Designing a minibinder for an Ig-like domain-containing protein

A tryptophan offers its broad ring from a strand of the target, sharing the binding site with a second tryptophan and two neighbouring methionines. The target is an Ig-like domain-containing protein from Nocardiopsis, and the sequence here may be one domain of it.

Target sequence: MKHKRSTFLTTALAAAATAALLHAQPAWADTSCLSVPTDPALSASGTHVSAGARNGCGALTVLWLVRLATPTQPRTIQERALPAGTEGTVHVDCRRTGTHSYQAVVWDPNMMFNRTSSTVTLTC

Starting minibinder, 63 residues: MIEELTVEEFKKIVDSGEYLFEDPPYKYGDIVAYLAQDKKGKLAVFHINPKEKNPKVFFVYLQ

Folding the sequences together gives this model.
Amino acid sequence: MKHKRSTFLTTALAAAATAALLHAQPAWADTSCLSVPTDPALSASGTHVSAGARNGCGALTVLWLVRLATPTQPRTIQERALPAGTEGTVHVDCRRTGTHSYQAVVWDPNMMFNRTSSTVTLTC
Amino acid sequence: MIEELTVEEFKKIVDSGEYLFEDPPYKYGDIVAYLAQDKKGKLAVFHINPKEKNPKVFFVYLQ
């Protein structure tokens, strides 16, 4: 039986798992308190794109609405801080910009954890 | 997910041409975020806090 290397893989995994559990509990290890932001959508007037999120965390979060770049137009970000336990929306003027892809993102304050909307293509 | 990179590894990624980076980078407090789109248009974020003693670049994949 010379095709198995069983001795060192088992030992290393057990030790690493124990150590990781002792150090793996910062305030942001559980991202379930971050809501998934809404998919970006055109306003009723067709002049803006909007997205929203709820902050279910005990600390500040940040909501982005990203308009992705095209060959002729640069990427933009609209940002809104969401205090703990609040909800809100973010908007971007899309008049005369044509067709772009948009995505909303919610971040912790250190940009280590996030939730995202789908990426949607909208014509304004 | 998040990947930790050295500054050297980040420079290699920038030089590789895999991503379209836009100037200037986005500032969020002390964090400097380099936003890029891959060839499929997917958003990628590389960020660093240069005020830390041994700053590292964090690569965050977005959907």

All structures and binding outcomes described here come from a predictive model, and none has been measured. Each candidate makes one or more swaps in the running best binder, initially the starting design, and is compared with it.

1. Problem: What does H47A do on the binder's fourth strand? Solution: Predicted affinity decreases, and the starting design stays. Binder His47 rests against target Met111 and hydrogen-bonds to its backbone. Alanine cannot supply that bond, which may explain the loss here, although the candidate has no reliable pose to inspect.

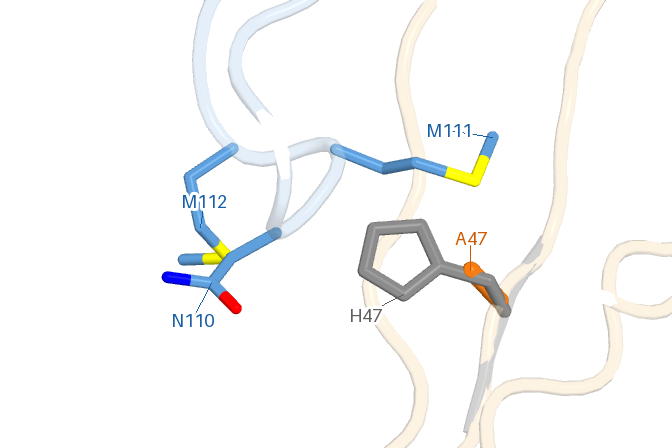
H47A overlaid on the earlier pose, with the old side chain gray, the new one orange, and target Asn110, Met111 and Met112 blue. These views use one predicted model apiece and draw its polar contacts as dashes; a bond that most other predictions lack is treated as absent in the text.

2. Problem: How does H47F, with a different ring at that position, compare? Solution: It also decreases predicted affinity, so histidine remains. The binder's placement is again uncertain. Phenylalanine has bulk but no polar atoms for the backbone of target Met111, suggesting that a ring alone is not enough in this design.

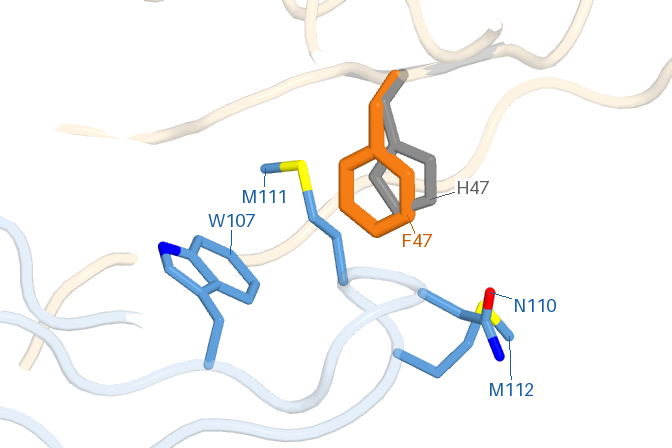
H47F overlaid on the earlier pose, near target Trp107, Met111 and Met112.

3. Problem: What follows from Q37L on the third strand? Solution: Predicted affinity increases greatly, giving a new running best. Binder Gln37 touches target Leu68 and Ala69 and hydrogen-bonds to the Ala69 backbone, whereas leucine keeps only the Leu68 contact. The binder shifts, losing a backbone hydrogen bond from its Leu35 while its Pro24, Tyr28 and Tyr61 gain bonds to target Arg75, Pro109 and Asn114, respectively. The benefit may owe as much to this repositioning as to pairing two leucines.

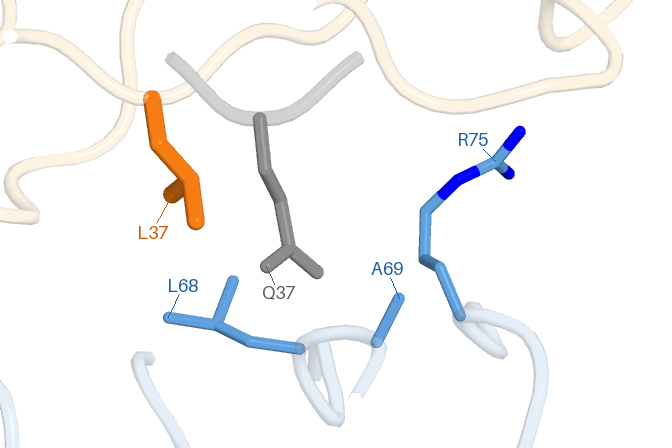
Q37L with target Leu68, Ala69 and Arg75.

4. Problem: What happens when L37V shortens that side chain? Solution: A large decrease in predicted affinity leaves leucine in place. Binder Leu37 meets target Leu68, but valine makes no lasting contact with the target. Though also hydrophobic, it is probably too short to reach this loop.

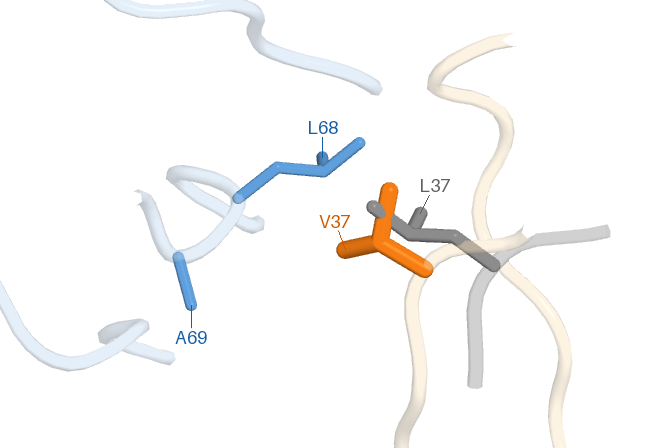
L37V with target Leu68 and Ala69.

5. Problem: How does I2Q on the first strand fare? Solution: Predicted affinity decreases sharply, and the swap is dropped. Glutamine retains isoleucine's contact with target Met112 and adds target Phe113, but the binder moves and its Leu37 leaves target Leu68. That lost packing may outweigh anything a polar amide gains among nonpolar neighbours.

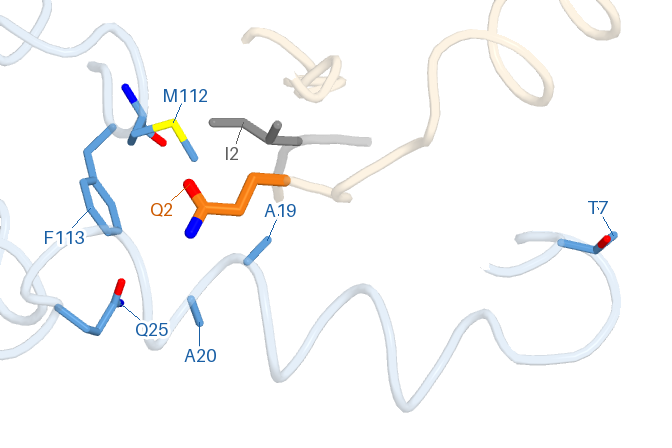
I2Q with target residues including Met112 and Phe113.

6. Problem: What does L43T+N54D+K56D, changing the fourth strand and a loop, produce? Solution: The combination greatly decreases predicted affinity and is discarded. Binder Leu43 lies against target Val66 and Leu68, whereas threonine only grazes target Arg75. The pose changes, and binder Leu37 also loses target Leu68. Binder positions 54 and 56 have no stable target contact before or after. Lost hydrophobic packing is a plausible cause, but cannot be separated from the added negative charge.

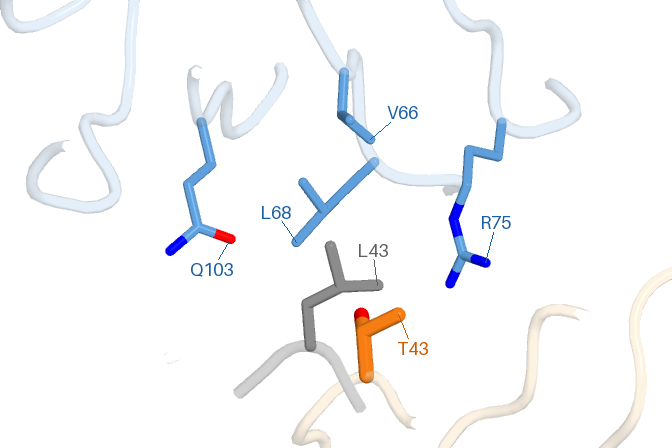
L43T with target Val66, Leu68, Arg75 and Gln103.

7. Problem: What is the effect of Y26K on the second strand? Solution: Predicted affinity increases, and this candidate becomes the running best. Binder Tyr26 touches target Trp64 and Ile77 and hydrogen-bonds to target Glu79. Lysine stays against Trp64 but bonds to target Thr76, so its slender carbon chain and polar tip appear to suit this spot. As the binder resettles, its Glu22, Asp23 and Tyr28 gain hydrogen bonds to target Thr76, Gln73 and Trp64, respectively, while those from binder Pro24 to target Arg75 and binder Tyr28 to target Pro109 disappear.

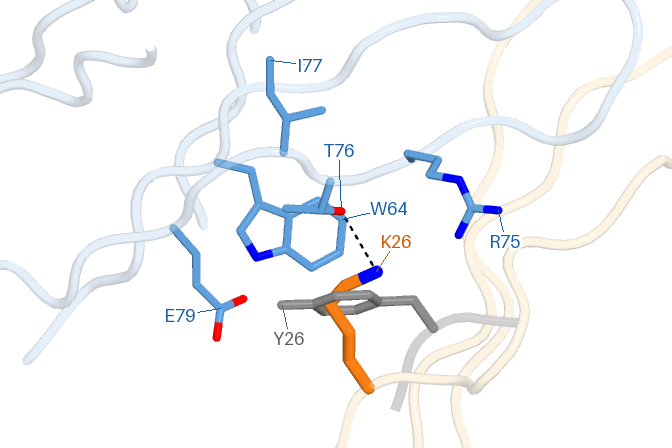
Y26K with target Trp64, Thr76, Ile77 and Glu79.

8. Problem: What comes of L20D in a binder loop? Solution: Predicted affinity decreases steeply, so leucine stays. Binder Leu20 only brushes the target loop from Pro71 to Pro74, and the aspartate candidate cannot be placed with confidence. Such light contacts do not explain so large a loss.

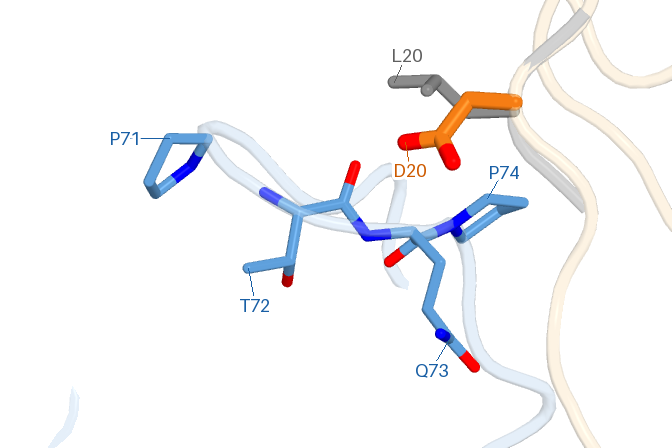
L20D overlaid on the earlier pose, beside target Pro71, Thr72, Gln73 and Pro74.

9. Problem: How does the design respond to V45T on the fourth strand? Solution: Predicted affinity decreases, and valine is retained. Both side chains touch target Trp64 and Trp107. Threonine has nearly valine's shape but replaces a methyl with a hydroxyl, which is probably costly to shield from water against these rings.

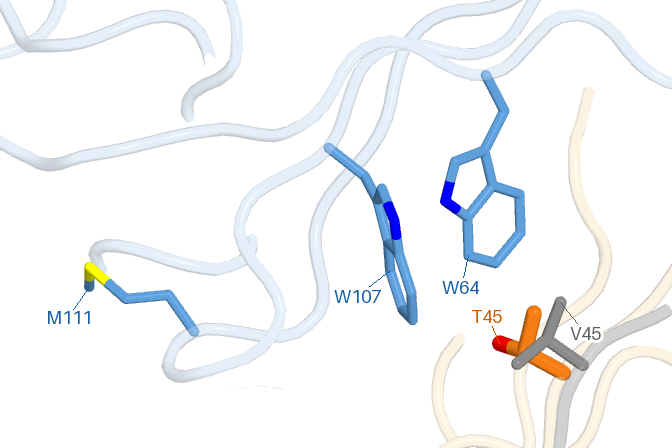
V45T with target Trp64, Trp107 and Met111.

10. Problem: What does K26R, exchanging one positive residue for another, do? Solution: It brings a large decrease in predicted affinity and is not kept. Binder Lys26 leans on target Trp64 and hydrogen-bonds to target Thr76, while arginine yields no dependable pose. Charge alone seems insufficient, and arginine's broad, flat tip may not fit where lysine's amine does.

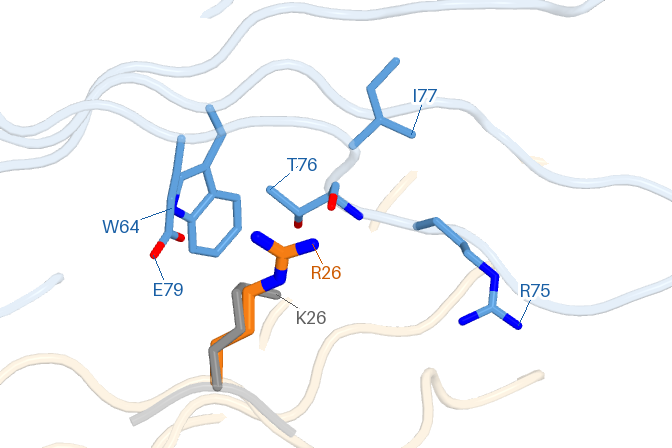
K26R overlaid on the earlier pose, near target Trp64, Thr76 and Glu79.

11. Problem: Where does E22W, in a binder loop, lead? Solution: Predicted affinity decreases greatly, and glutamate remains. Binder Glu22 lies against target Arg75 and hydrogen-bonds to the backbone of target Thr76. The tryptophan complex is too uncertain to read, but a bulky ring plausibly substitutes poorly for a negative hydrogen-bond acceptor beside an arginine.

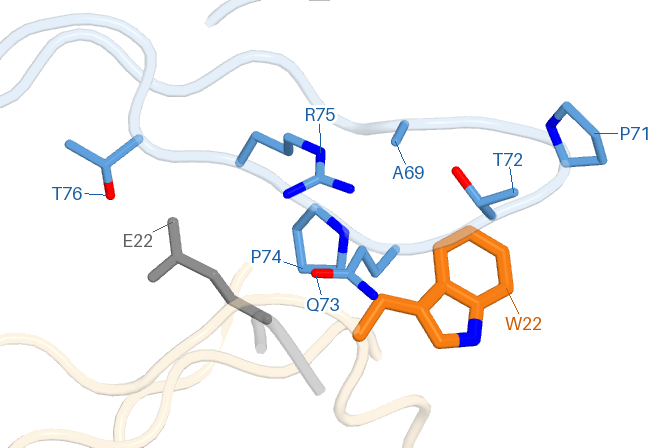
E22W overlaid on the earlier pose, near target Pro74, Arg75 and Thr76.

12. Problem: What results from L37Q+A44V+H47A, across the third and fourth strands? Solution: Predicted affinity increases, and all three swaps enter the running best. Binder Gln37 keeps leucine's contacts with target Leu68 and Pro74 and restores the hydrogen bond to the target Ala69 backbone. Binder Ala47 touches target Met112, giving up histidine's hold on Met111, and binder position 44 has no persistent target contact either way. The pose shifts, moving binder Tyr28 off target Met111 and onto Val62, Trp107 and Pro109. No single swap can take the credit. Glutamine at 37 and alanine at 47 each lose an earlier comparison, so their value appears to depend on the surrounding design.

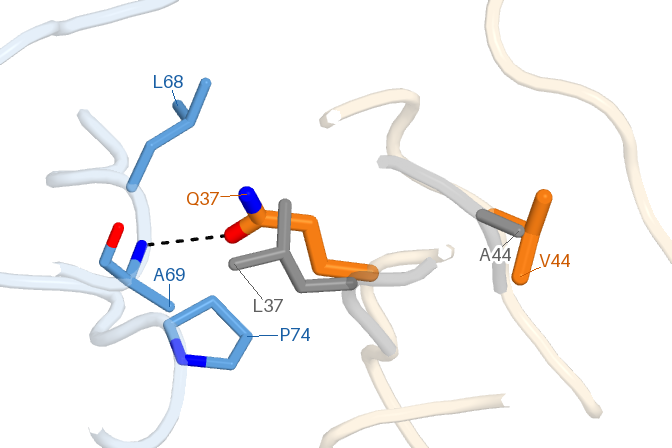
L37Q+A44V with target Leu68, Ala69 and Pro74.

13. Problem: How does K26I fare on the second strand? Solution: Predicted affinity decreases sharply, leaving the running best unchanged. No trustworthy pose emerges. Isoleucine could offer target Trp64 a nonpolar surface, but it is short, branched and unable to make lysine's hydrogen bond to target Thr76, any of which may matter.

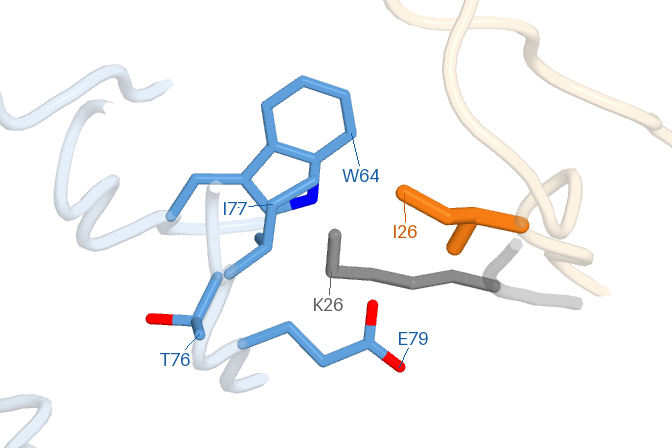
K26I with target Trp64, Thr76, Ile77 and Glu79.

14. Problem: What does A33T do on the third strand? Solution: Predicted affinity is essentially unchanged, and alanine is kept. Binder Ala33 touches target Trp107. Threonine reaches target Trp64 as well, but binder Tyr28 loses its own contact with Trp107, so gain and loss may cancel.

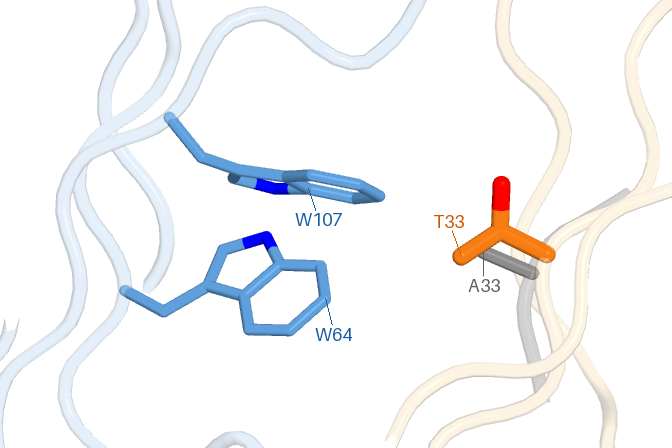
A33T with target Trp64 and Trp107.

15. Problem: What happens when V45W puts a large ring on the fourth strand? Solution: The swap decreases predicted affinity, so valine stays. Tryptophan keeps valine's contacts with target Trp64 and Trp107 and extends to Val105 and Asn114. However, binder Ile2, Ala47 and Phe58 all lose target Met112, the first two meeting Met111 instead. The extra bulk seems to disturb neighbouring packing.

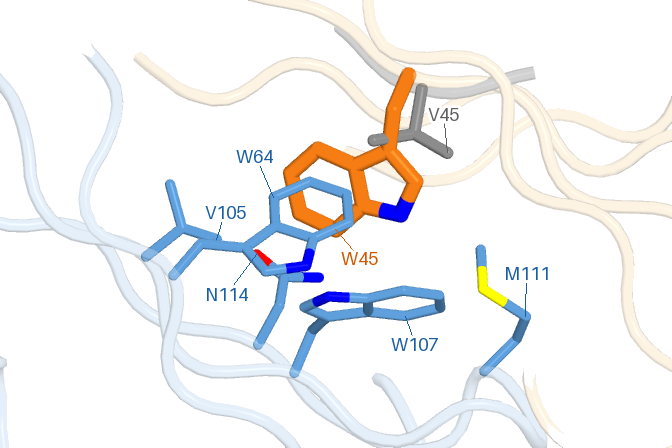
V45W with target Trp64, Val105, Trp107, Met111 and Asn114.

16. Problem: What follows when K26Y restores the starting residue? Solution: There is a large decrease in predicted affinity, and lysine is carried forward. Tyrosine contacts target Trp64 and Glu79 in the starting design, but now gives no convincing pose. The present arrangement may rely on binder Lys26 reaching target Thr76.

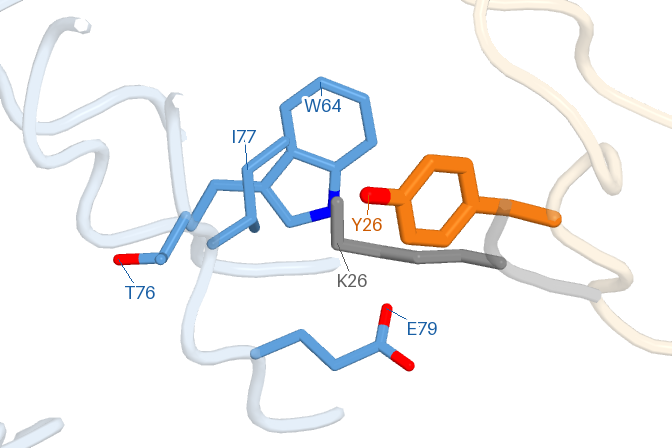
K26Y with target Trp64, Thr76, Ile77 and Glu79.

17. Problem: What is the effect of L43Q on the fourth strand? Solution: Predicted affinity decreases greatly, and leucine is retained. Binder Leu43 nestles against target Val66, Leu68 and Gln103, while glutamine leaves the binder's position unresolved. A polar amide probably suits this largely nonpolar patch poorly, consistent with the earlier combination containing L43T.

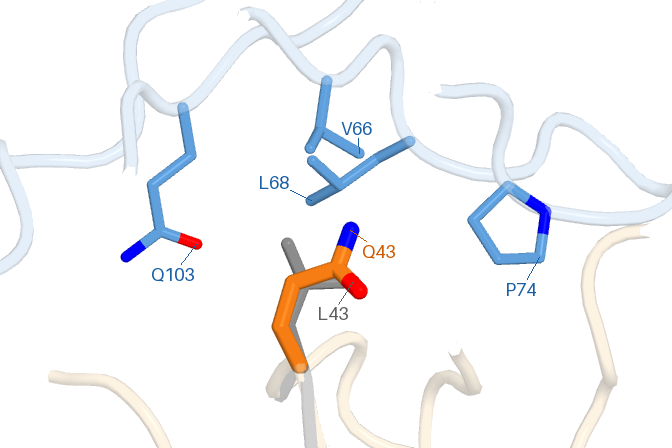
L43Q overlaid on the earlier pose, near target Val66, Leu68, Pro74 and Gln103.

The best design overall is candidate 12, with a confidently modelled interface and a large increase in predicted affinity over the start. Its net changes are Y26K+A44V+H47A, since binder position 37 returns to glutamine.

Final sequence: MIEELTVEEFKKIVDSGEYLFEDPPKKYGDIVAYLAQDKKGKLVVFAINPKEKNPKVFFVYLQ

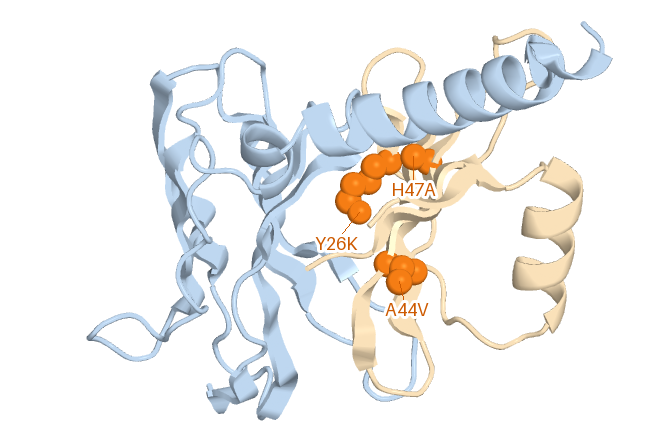
The whole final complex, with the target pale blue, the binder pale orange and the side chains that differ from the start as orange spheres.

The predictions favor a binder that lays mostly nonpolar strands across target Trp64 and Trp107. At binder position 45, compact valine does better than polar threonine or bulky tryptophan, while position 33 accepts alanine or threonine. Leucine is preferred at binder position 43, against target Val66 and Leu68. Binder Ile2, Ala47, Phe58 and Val60 gather around target Met112. Binder Tyr28, Leu35 and Leu62 also carry the modelled interface, with Tyr28 hydrogen-bonding to target Trp64 and Glu79, though no swap tests these three.

Near target Arg75 and Thr76, the predictions favor particular polar side chains: glutamate at binder position 22, and lysine at 26 over arginine, isoleucine or tyrosine. Binder positions 37 and 47 are best judged in context, with leucine or glutamine reaching target Leu68 from the first, and histidine or alanine meeting the target's methionines from the second. The choices to avoid, by these predictions, are glutamine at binder position 2 or 43, aspartate at 20, tryptophan at 22, a short valine at 37, and added polarity or bulk at 45.